Nanobody substitutions against a Sphingomonadaceae SH3 domain-containing protein

The target is a bacterial dipeptidyl-peptidase SH3 domain-containing protein from Sphingomonadaceae.

Target sequence: MGERPDPARHAYRKDLADVALAGRVIASHFAAPRSKTLSSAADLHQSPDENSERVARLDEGAPFAMLDSRGGWAWGYGGEDRKVGYVRVDALNG

Starting nanobody, numbered sequentially along the chain: QVQLVESGGGLVQAGGSLRLSCAASGLTFSIDVMGWFRQAPGKEREFVAAIQSAGNTQYADSVKGRFTISRDNSKNTQYLQMNSLKPEDTAVYYCAAYARRSRYSFDGELYWGQGTQVTVSS

Predicted structure:
Amino acid sequence: MGERPDPARHAYRKDLADVALAGRVIASHFAAPRSKTLSSAADLHQSPDENSERVARLDEGAPFAMLDSRGGWAWGYGGEDRKVGYVRVDALNG
Amino acid sequence: QVQLVESGGGLVQAGGSLRLSCAASGLTFSIDVMGWFRQAPGKEREFVAAIQSAGNTQYADSVKGRFTISRDNSKNTQYLQMNSLKPEDTAVYYCAAYARRSRYSFDGELYWGQGTQVTVSS
């Protein structure tokens, strides 16, 4: 394994990682992102909790590349900058 | 026991097309994610494209609009259609697949093919 990818810009957790990171990270599962769009403005959070640290503010119409959805939260890459974090599922189209 | 076999590589002039195939064998159930990576001489291996069993796809920015990934779940086979090829696309292309090791395992495993050479001449 080379140097670890920056977790702020590369979506990986112990349980799940973006398949684009195969061979660079260790995770229990891999998935390909699904393209979503914000139907309303929402905060991107560091954890699946409304009280957790905000990583970014995402405007209505911003892209969200979703890797996981559970408990009312989607996890993936938010915005054009593709910052990693959690956004509420009800803020996403589809 | 699990094998991924790439085919379809070769030499092509810039602007041309190639279609890569990757067939998986030795698995008893569907592959969750299949994809392609490539490695040019002196460079790190990079992601090219992926497709999940549900059909959602992902592409590296450098290939969007030119490459199309698809899969036939019934054959555990994926395809990469490469159009408008450029000399920069020259690399060894590796098929990859993520699948559970058995029906009862909660963990999966990444499998890699041996690679197929794609050379795009100017």

Every structure and every effect on binding described here comes from computation rather than experiment.

The first mutant is Gln52→Asp, in the binder's CDR2. Gln52 packs against target Ala31 and hydrogen-bonds to the backbone of target Ala32. It seems from the prediction that this variant binds more strongly than the starting design, and it becomes the current lead. Asp52 only grazes target Ala32 and Arg34, and binder Asn56 loses its bond to the Ala32 backbone. The gain may come from placing a negative charge near the arginine.

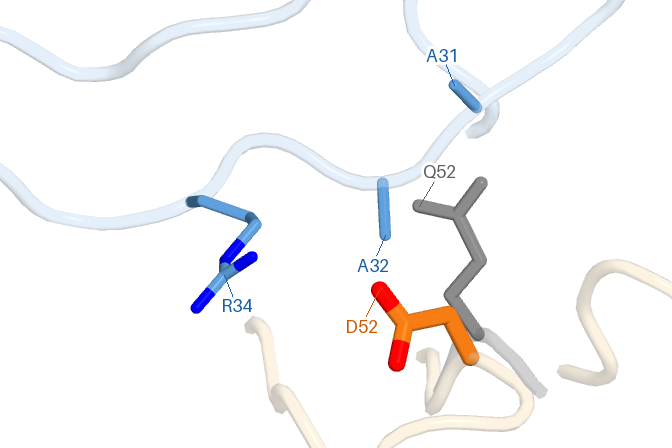
Gln52→Asp beside target Ala31, Ala32 and Arg34, with the old side chain in gray, the new one in orange and target residues in blue. Here and below, any dashes link polar atoms that lie close in one sampled model; the text goes by what most predictions agree on, which may be fewer bonds.

Tyr98→Gly changes a CDR3 residue that packs on target His29 and Phe30 and hydrogen-bonds to His29 and the Ser28 backbone. The substitution is predicted to make the binder bind far worse, so the lead stands. Gly98 has no lasting contact, and the binder shifts, bringing its Phe37 and Leu110 onto target Val19. Removing the ring probably leaves a gap against two aromatic target residues.

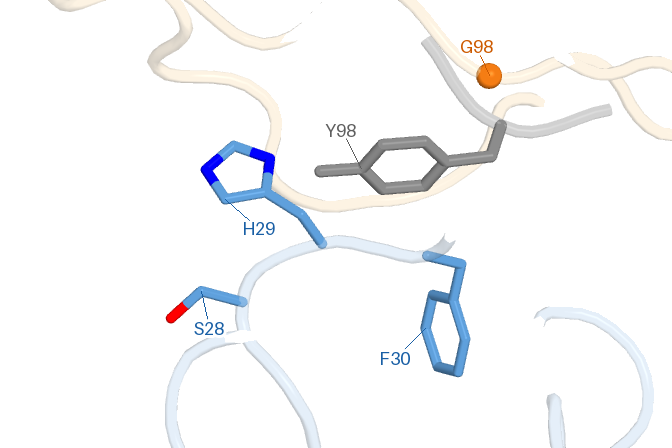
Tyr98→Gly with target Ser28, His29 and Phe30.

Asp52→Glu/Arg100→Tyr/Asp107→Asn/Leu110→Ile combines one CDR2 substitution with three in CDR3. Asp52 grazes target Ala32 and Arg34, Arg100 has no steady partner, Asp107 brushes target Ser28 and His29, and Leu110 rests on target Ala22. Put simply, this binder is expected to stick far less tightly than the current lead. It has no reliable modelled position on the target, and the loss cannot be assigned to any one substitution.

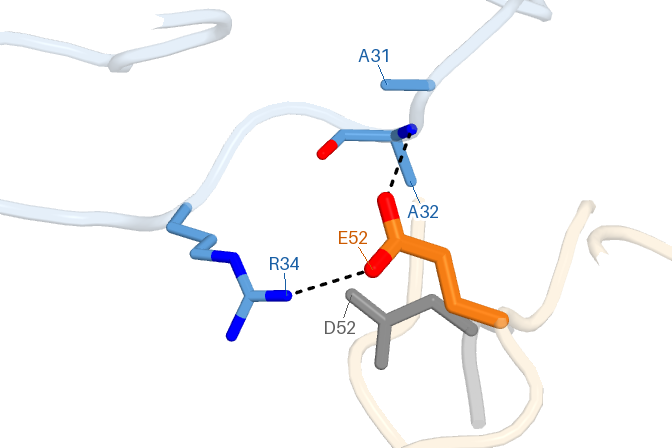
Asp52→Glu with target Ala31, Ala32 and Arg34.

Arg100→Glu reverses the charge of a CDR3 residue that has no persistent target contact. The variant appears in the model to bind far less strongly than the current lead, and is dropped. No dependable complex emerges, and the old contacts do not explain why. The arginine may support the loop's shape or contribute through longer-range electrostatics.

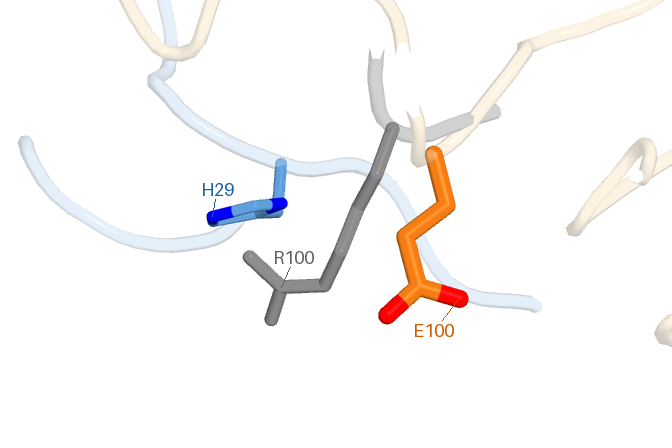
Arg100→Glu with target His29.

Asp107→Arg makes the opposite charge swap, at a CDR3 residue lying lightly against target Ser28 and His29. The predicted effect is much worse binding, and Asp107 stays. Arg107 does pack on Ser28, so the contacts alone do not account for the loss. A positive charge may be unwelcome in a loop that already carries several arginines.

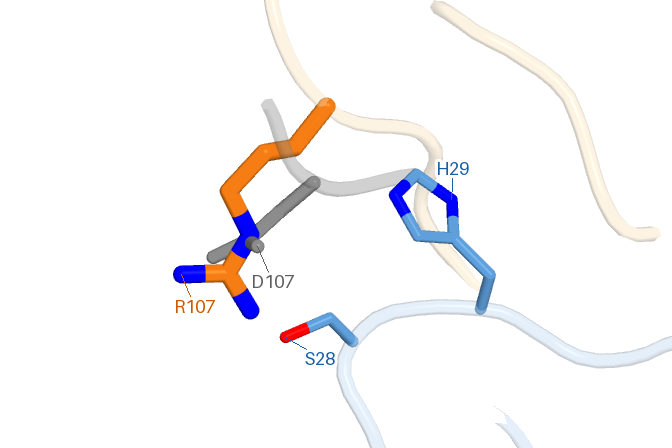
Asp107→Arg with target Ser28 and His29.

Gly108→Pro alters the next CDR3 residue, which also just brushes target Ser28 and His29. In short, the mutant is computed to hold the target far less tightly than the current lead. Its placement on the target is uncertain. Proline restricts the backbone and removes its amide hydrogen, either of which could keep the loop from fitting here.

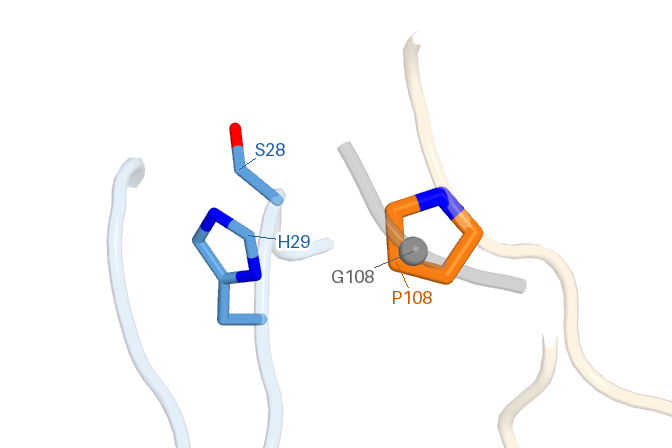
Gly108→Pro with target Ser28 and His29.

Ala50→Tyr/Tyr98→Met/Asp107→Arg/Leu110→Trp spans CDR2 and CDR3. Ala50 is in marginal contact with target Val19, Tyr98 engages target Ser28, His29 and Phe30, Asp107 grazes the first two of these, and Leu110 packs on target Ala22. This variant looks far weaker than the current lead in the prediction and is set aside. It yields no trustworthy arrangement. Asp107→Arg is damaging on its own, and the two added aromatic rings may also crowd the interface.

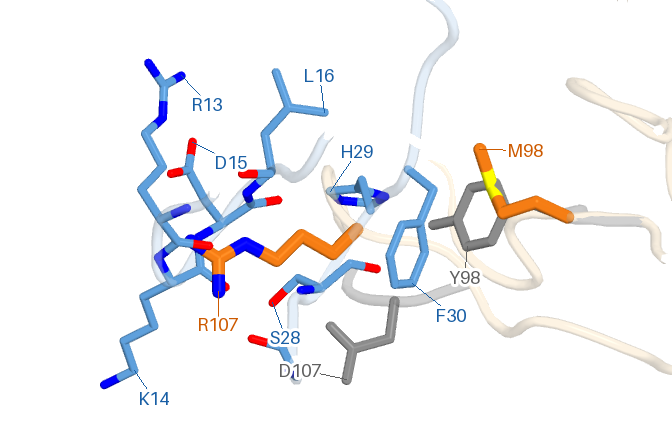
Asp107→Arg and Tyr98→Met laid onto the earlier design's pose, with target residues including Asp15, Leu16, Ser28, His29 and Phe30.

Val33→Asn/Asp52→Trp/Asn56→Ser/Gln58→Tyr changes CDR1 and CDR2. Binder Val33 packs on target Val19, Asp52 skims target Ala32 and Arg34, Asn56 lies against Arg34, and Gln58 against target Pro33. Together the substitutions make predicted binding far worse, and the lead is unchanged. The model cannot place this binder with confidence. Lost hydrophobic packing and added bulk are both possible causes, but this mutant does not separate them.

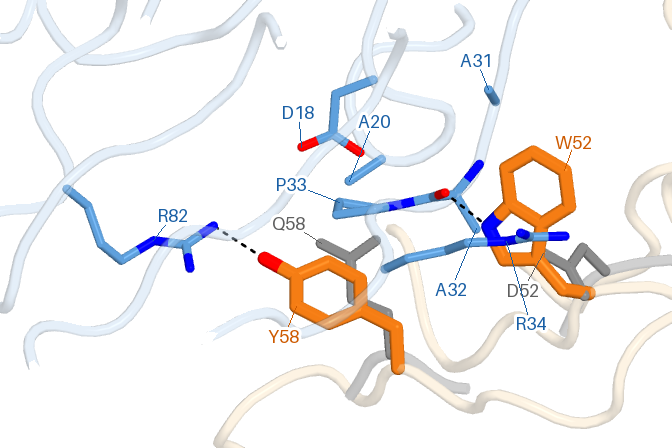
Gln58→Tyr and Asp52→Trp with target residues including Asp18, Ala32, Pro33 and Arg34.

Asp52→Trp now comes alone, replacing the small acid near target Ala32 and Arg34. Put simply, the binder is predicted to stick far less tightly than the current lead. Again there is no convincing bound structure. Tryptophan removes the charge and is probably too bulky for the site, which could be enough to explain the previous mutant as well.

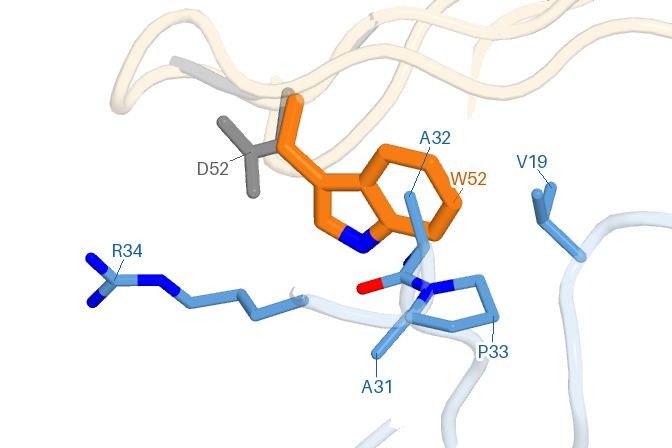
Asp52→Trp laid onto the earlier design's pose, with target Val19 and Ala31 through Arg34.

Arg100→His puts a shorter, mostly neutral side chain at the CDR3 position that lacks a steady target partner. It seems that the modelled variant binds far less strongly than the current lead, so Arg100 stays. No reliable complex forms in the model. Since both glutamate and histidine do poorly, the arginine's charge or length probably matters in a way its contacts do not reveal.

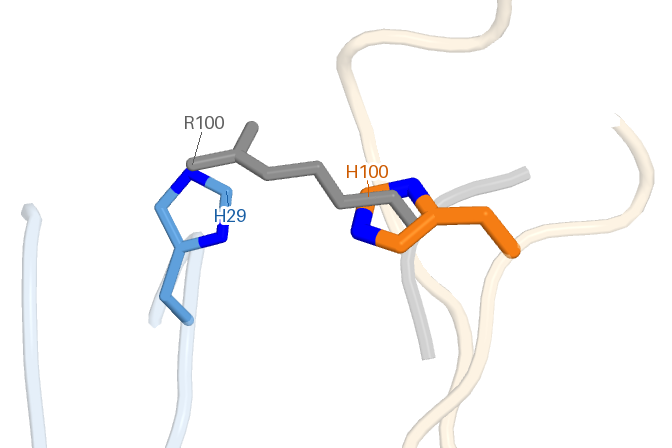
Arg100→His with target His29.

Gln58→Asn shortens a CDR2 side chain that packs on target Pro33. The substitution makes the binder bind better in the prediction, and this mutant becomes the current lead. Asn58 keeps the packing and adds a hydrogen bond to the Pro33 backbone. With one methylene fewer, the amide apparently sits at a better distance from the target's main chain.

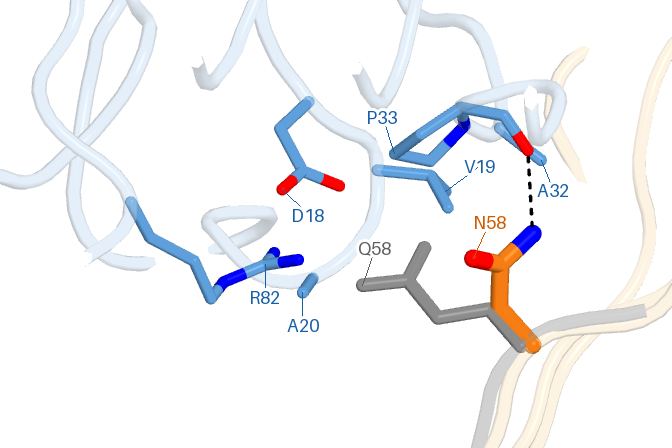
Gln58→Asn with target residues including Asp18, Ala32 and Pro33.

Asp52→Glu/Tyr98→Val/Ser105→Gln/Phe106→Glu touches CDR2 and CDR3. In the current lead, Asp52 forms a salt bridge with target Arg34, Tyr98 engages target Ser28, His29 and Phe30, and Ser105 and Phe106 graze His29. In short, the mutant is expected to grip far less tightly, and is not kept. Glu52 retains the salt bridge, but the binder shifts and its Asn56 loses hold of target Pro33 and Arg34. Val98 packs on target Val19 and Phe30 without the tyrosine's hydrogen bonds, while Glu106 lands near target Asp68. The missing ring at 98 and repulsion between the two acids may both contribute.

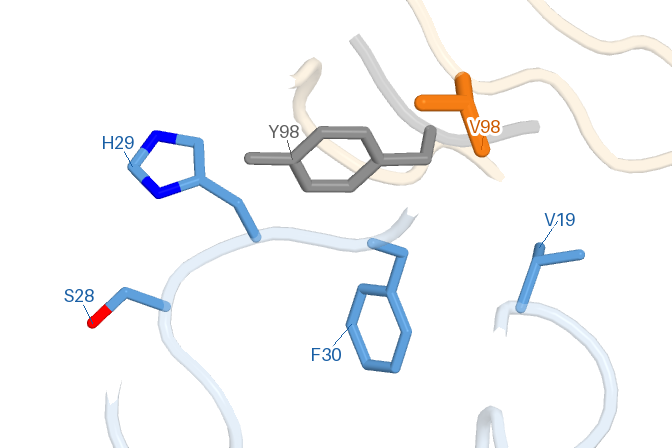
Tyr98→Val with target Val19, Ser28, His29 and Phe30.

Ala54→Asp/Tyr98→Phe/Ser105→Thr/Asp107→Glu also has one substitution in CDR2 and three in CDR3. Ala54 is just within reach of target Arg34, Tyr98 packs and hydrogen-bonds along target Ser28 to Phe30, Ser105 brushes target His29, and Asp107 has no steady contact in this lead. The variant appears to bind more strongly in the model, and all four substitutions pass into the current lead.

Asp54 makes a second salt bridge to target Arg34, and Phe98 packs on target Ser28, His29 and Phe30. Thr105 has no lasting contact, and Glu107 only skims Ser28. Nearby, binder Phe106 gains packing on target Asp15 and His29, and binder Gly108 forms a backbone-to-backbone hydrogen bond with Ser28. The extra salt bridge and a better seated CDR3 are plausible reasons, though no substitution is isolated. The tyrosine hydroxyl seems dispensable in this combination.

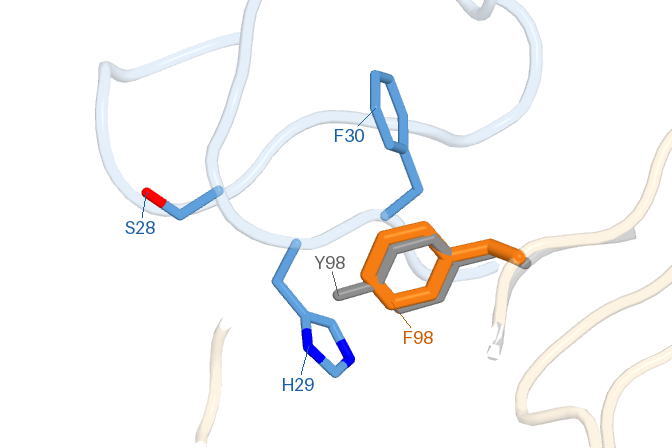
Tyr98→Phe with target Ser28, His29 and Phe30.

Gly108→Ser adds a small side chain to the CDR3 residue now bonded to the target Ser28 backbone. Predicted binding is worse, and the lead keeps its glycine. Ser108 preserves that bond and adds another to the target Phe30 backbone. However, binder Phe98 trades target Ser28 and His29 for Val19 and Ala22, and binder Phe106 leaves target Asp15. As the proline also suggests, there may be little room here to add a side chain without disturbing the loop.

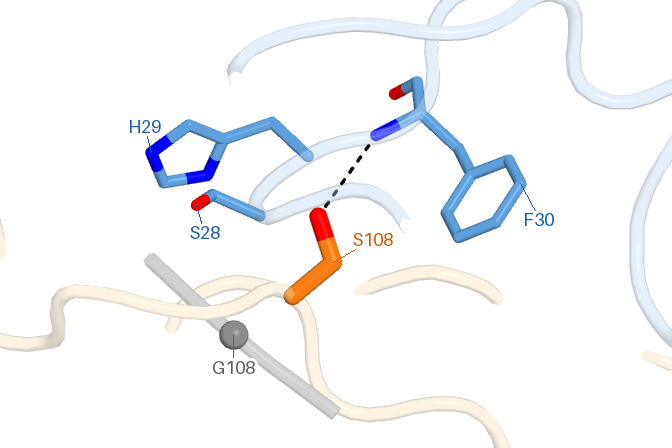
Gly108→Ser with target Ser28, His29 and Phe30.

Phe98→Met replaces the CDR3 ring that lies on target Ser28, His29 and Phe30. Put simply, the binder is computed to stick less tightly than the current lead, which stands. Met98 still reaches His29 and Phe30 but not Ser28. Binder Asp32 gains a hydrogen bond and packing with His29, while binder Arg100 loses the His29 contact it has in this lead and Phe106 comes off target Asp15. A flexible chain probably fills this site less well than a flat ring.

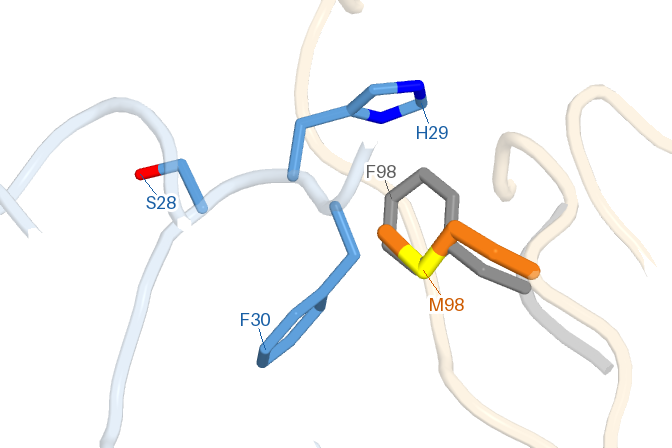
Phe98→Met with target Ser28, His29 and Phe30.

Val33→Leu/Asn58→Tyr/Phe98→Leu/Arg100→Tyr reaches all three CDRs. Binder Val33 packs on target Val19, Asn58 packs and hydrogen-bonds at target Pro33, Phe98 covers target Ser28 to Phe30, and Arg100 rests on target His29. The prediction suggests that this variant binds far less strongly than the current lead, and it is discarded. Its position on the target is unresolved. It gives up Asn58, the ring at 98 and Arg100, each favored in earlier comparisons, so the loss may have several sources.

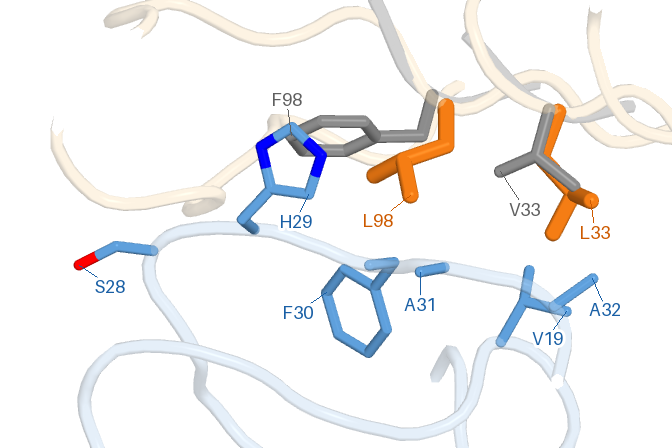
Phe98→Leu and Val33→Leu laid onto the earlier design's pose, with target residues including Val19, His29 and Phe30.

Asp52→Arg/Phe106→Ser/Glu107→Asp/Leu110→Ile alters CDR2 and CDR3. Asp52 pairs with target Arg34, and Phe106 packs on target Asp15, Leu16 and His29, with a backbone hydrogen bond to His29. Glu107 skims target Ser28, and Leu110 covers target Ala22 and Phe30. The substitutions make modelled binding worse, and the lead is retained. The binder shifts, and Arg52 hydrogen-bonds to the target Ala32 backbone but puts a positive charge beside Arg34. Ser106 and Asp107 have no steady contacts, and Ile110 keeps only Phe30. Repulsion and lost packing probably share the cost.

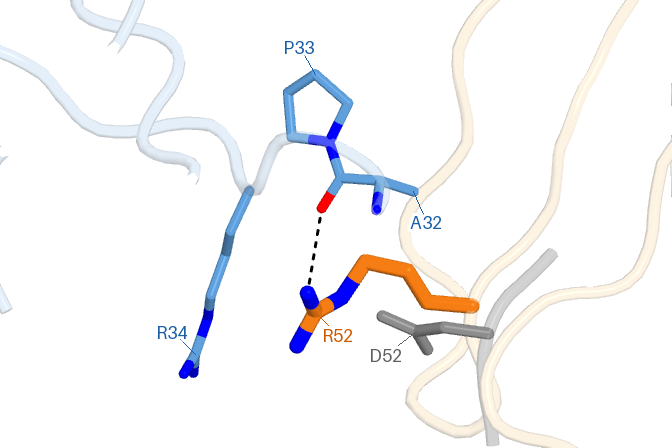
Asp52→Arg with target Ala32, Pro33 and Arg34.

The best design overall carries Gln52→Asp/Ala54→Asp/Gln58→Asn/Tyr98→Phe/Ser105→Thr/Asp107→Glu. It is predicted to bind far better than the starting nanobody, with a confidently modelled interface.

Final sequence: QVQLVESGGGLVQAGGSLRLSCAASGLTFSIDVMGWFRQAPGKEREFVAAIDSDGNTNYADSVKGRFTISRDNSKNTQYLQMNSLKPEDTAVYYCAAFARRSRYTFEGELYWGQGTQVTVSS

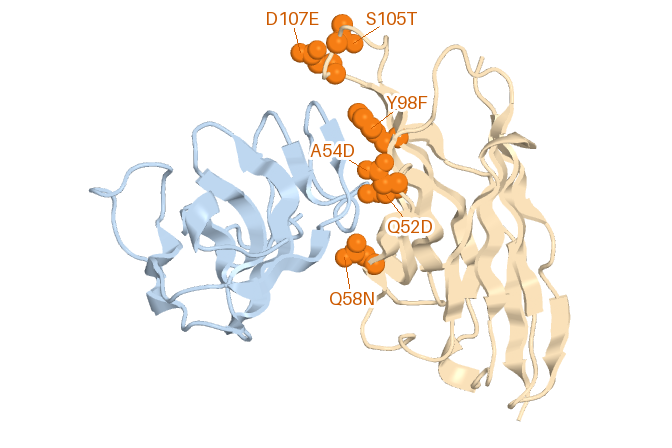
The whole final complex, with the target in pale blue, the binder in pale orange and the side chains that differ from the start as orange spheres.

Against this target, the predictions favor a CDR2 with short acidic and polar side chains. Binder Asp52 and Asp54 pair with Arg34 on a target strand, while Asn56 and Asn58 hydrogen-bond to the backbone of the adjacent Pro33. In CDR3 they favor an aromatic ring at 98 against target Ser28, His29 and Phe30, along with arginine at 100, an acid at 107 and glycine at 108, whose backbone meets Ser28. Binder Phe106 covers target Asp15, Leu16 and His29, and binder Val33, Phe37, Phe47, Leu110 and Trp112 provide hydrophobic packing around target Val19, Ala20 and Ala22, although none of these is tested singly.

The predictions disfavor tryptophan at binder position 52, loss of the ring at 98, replacement of Arg100, arginine at 107, and proline or even serine at 108. Like charges facing target Arg34 or Asp68 also look worth avoiding, though that evidence comes only from combined substitutions.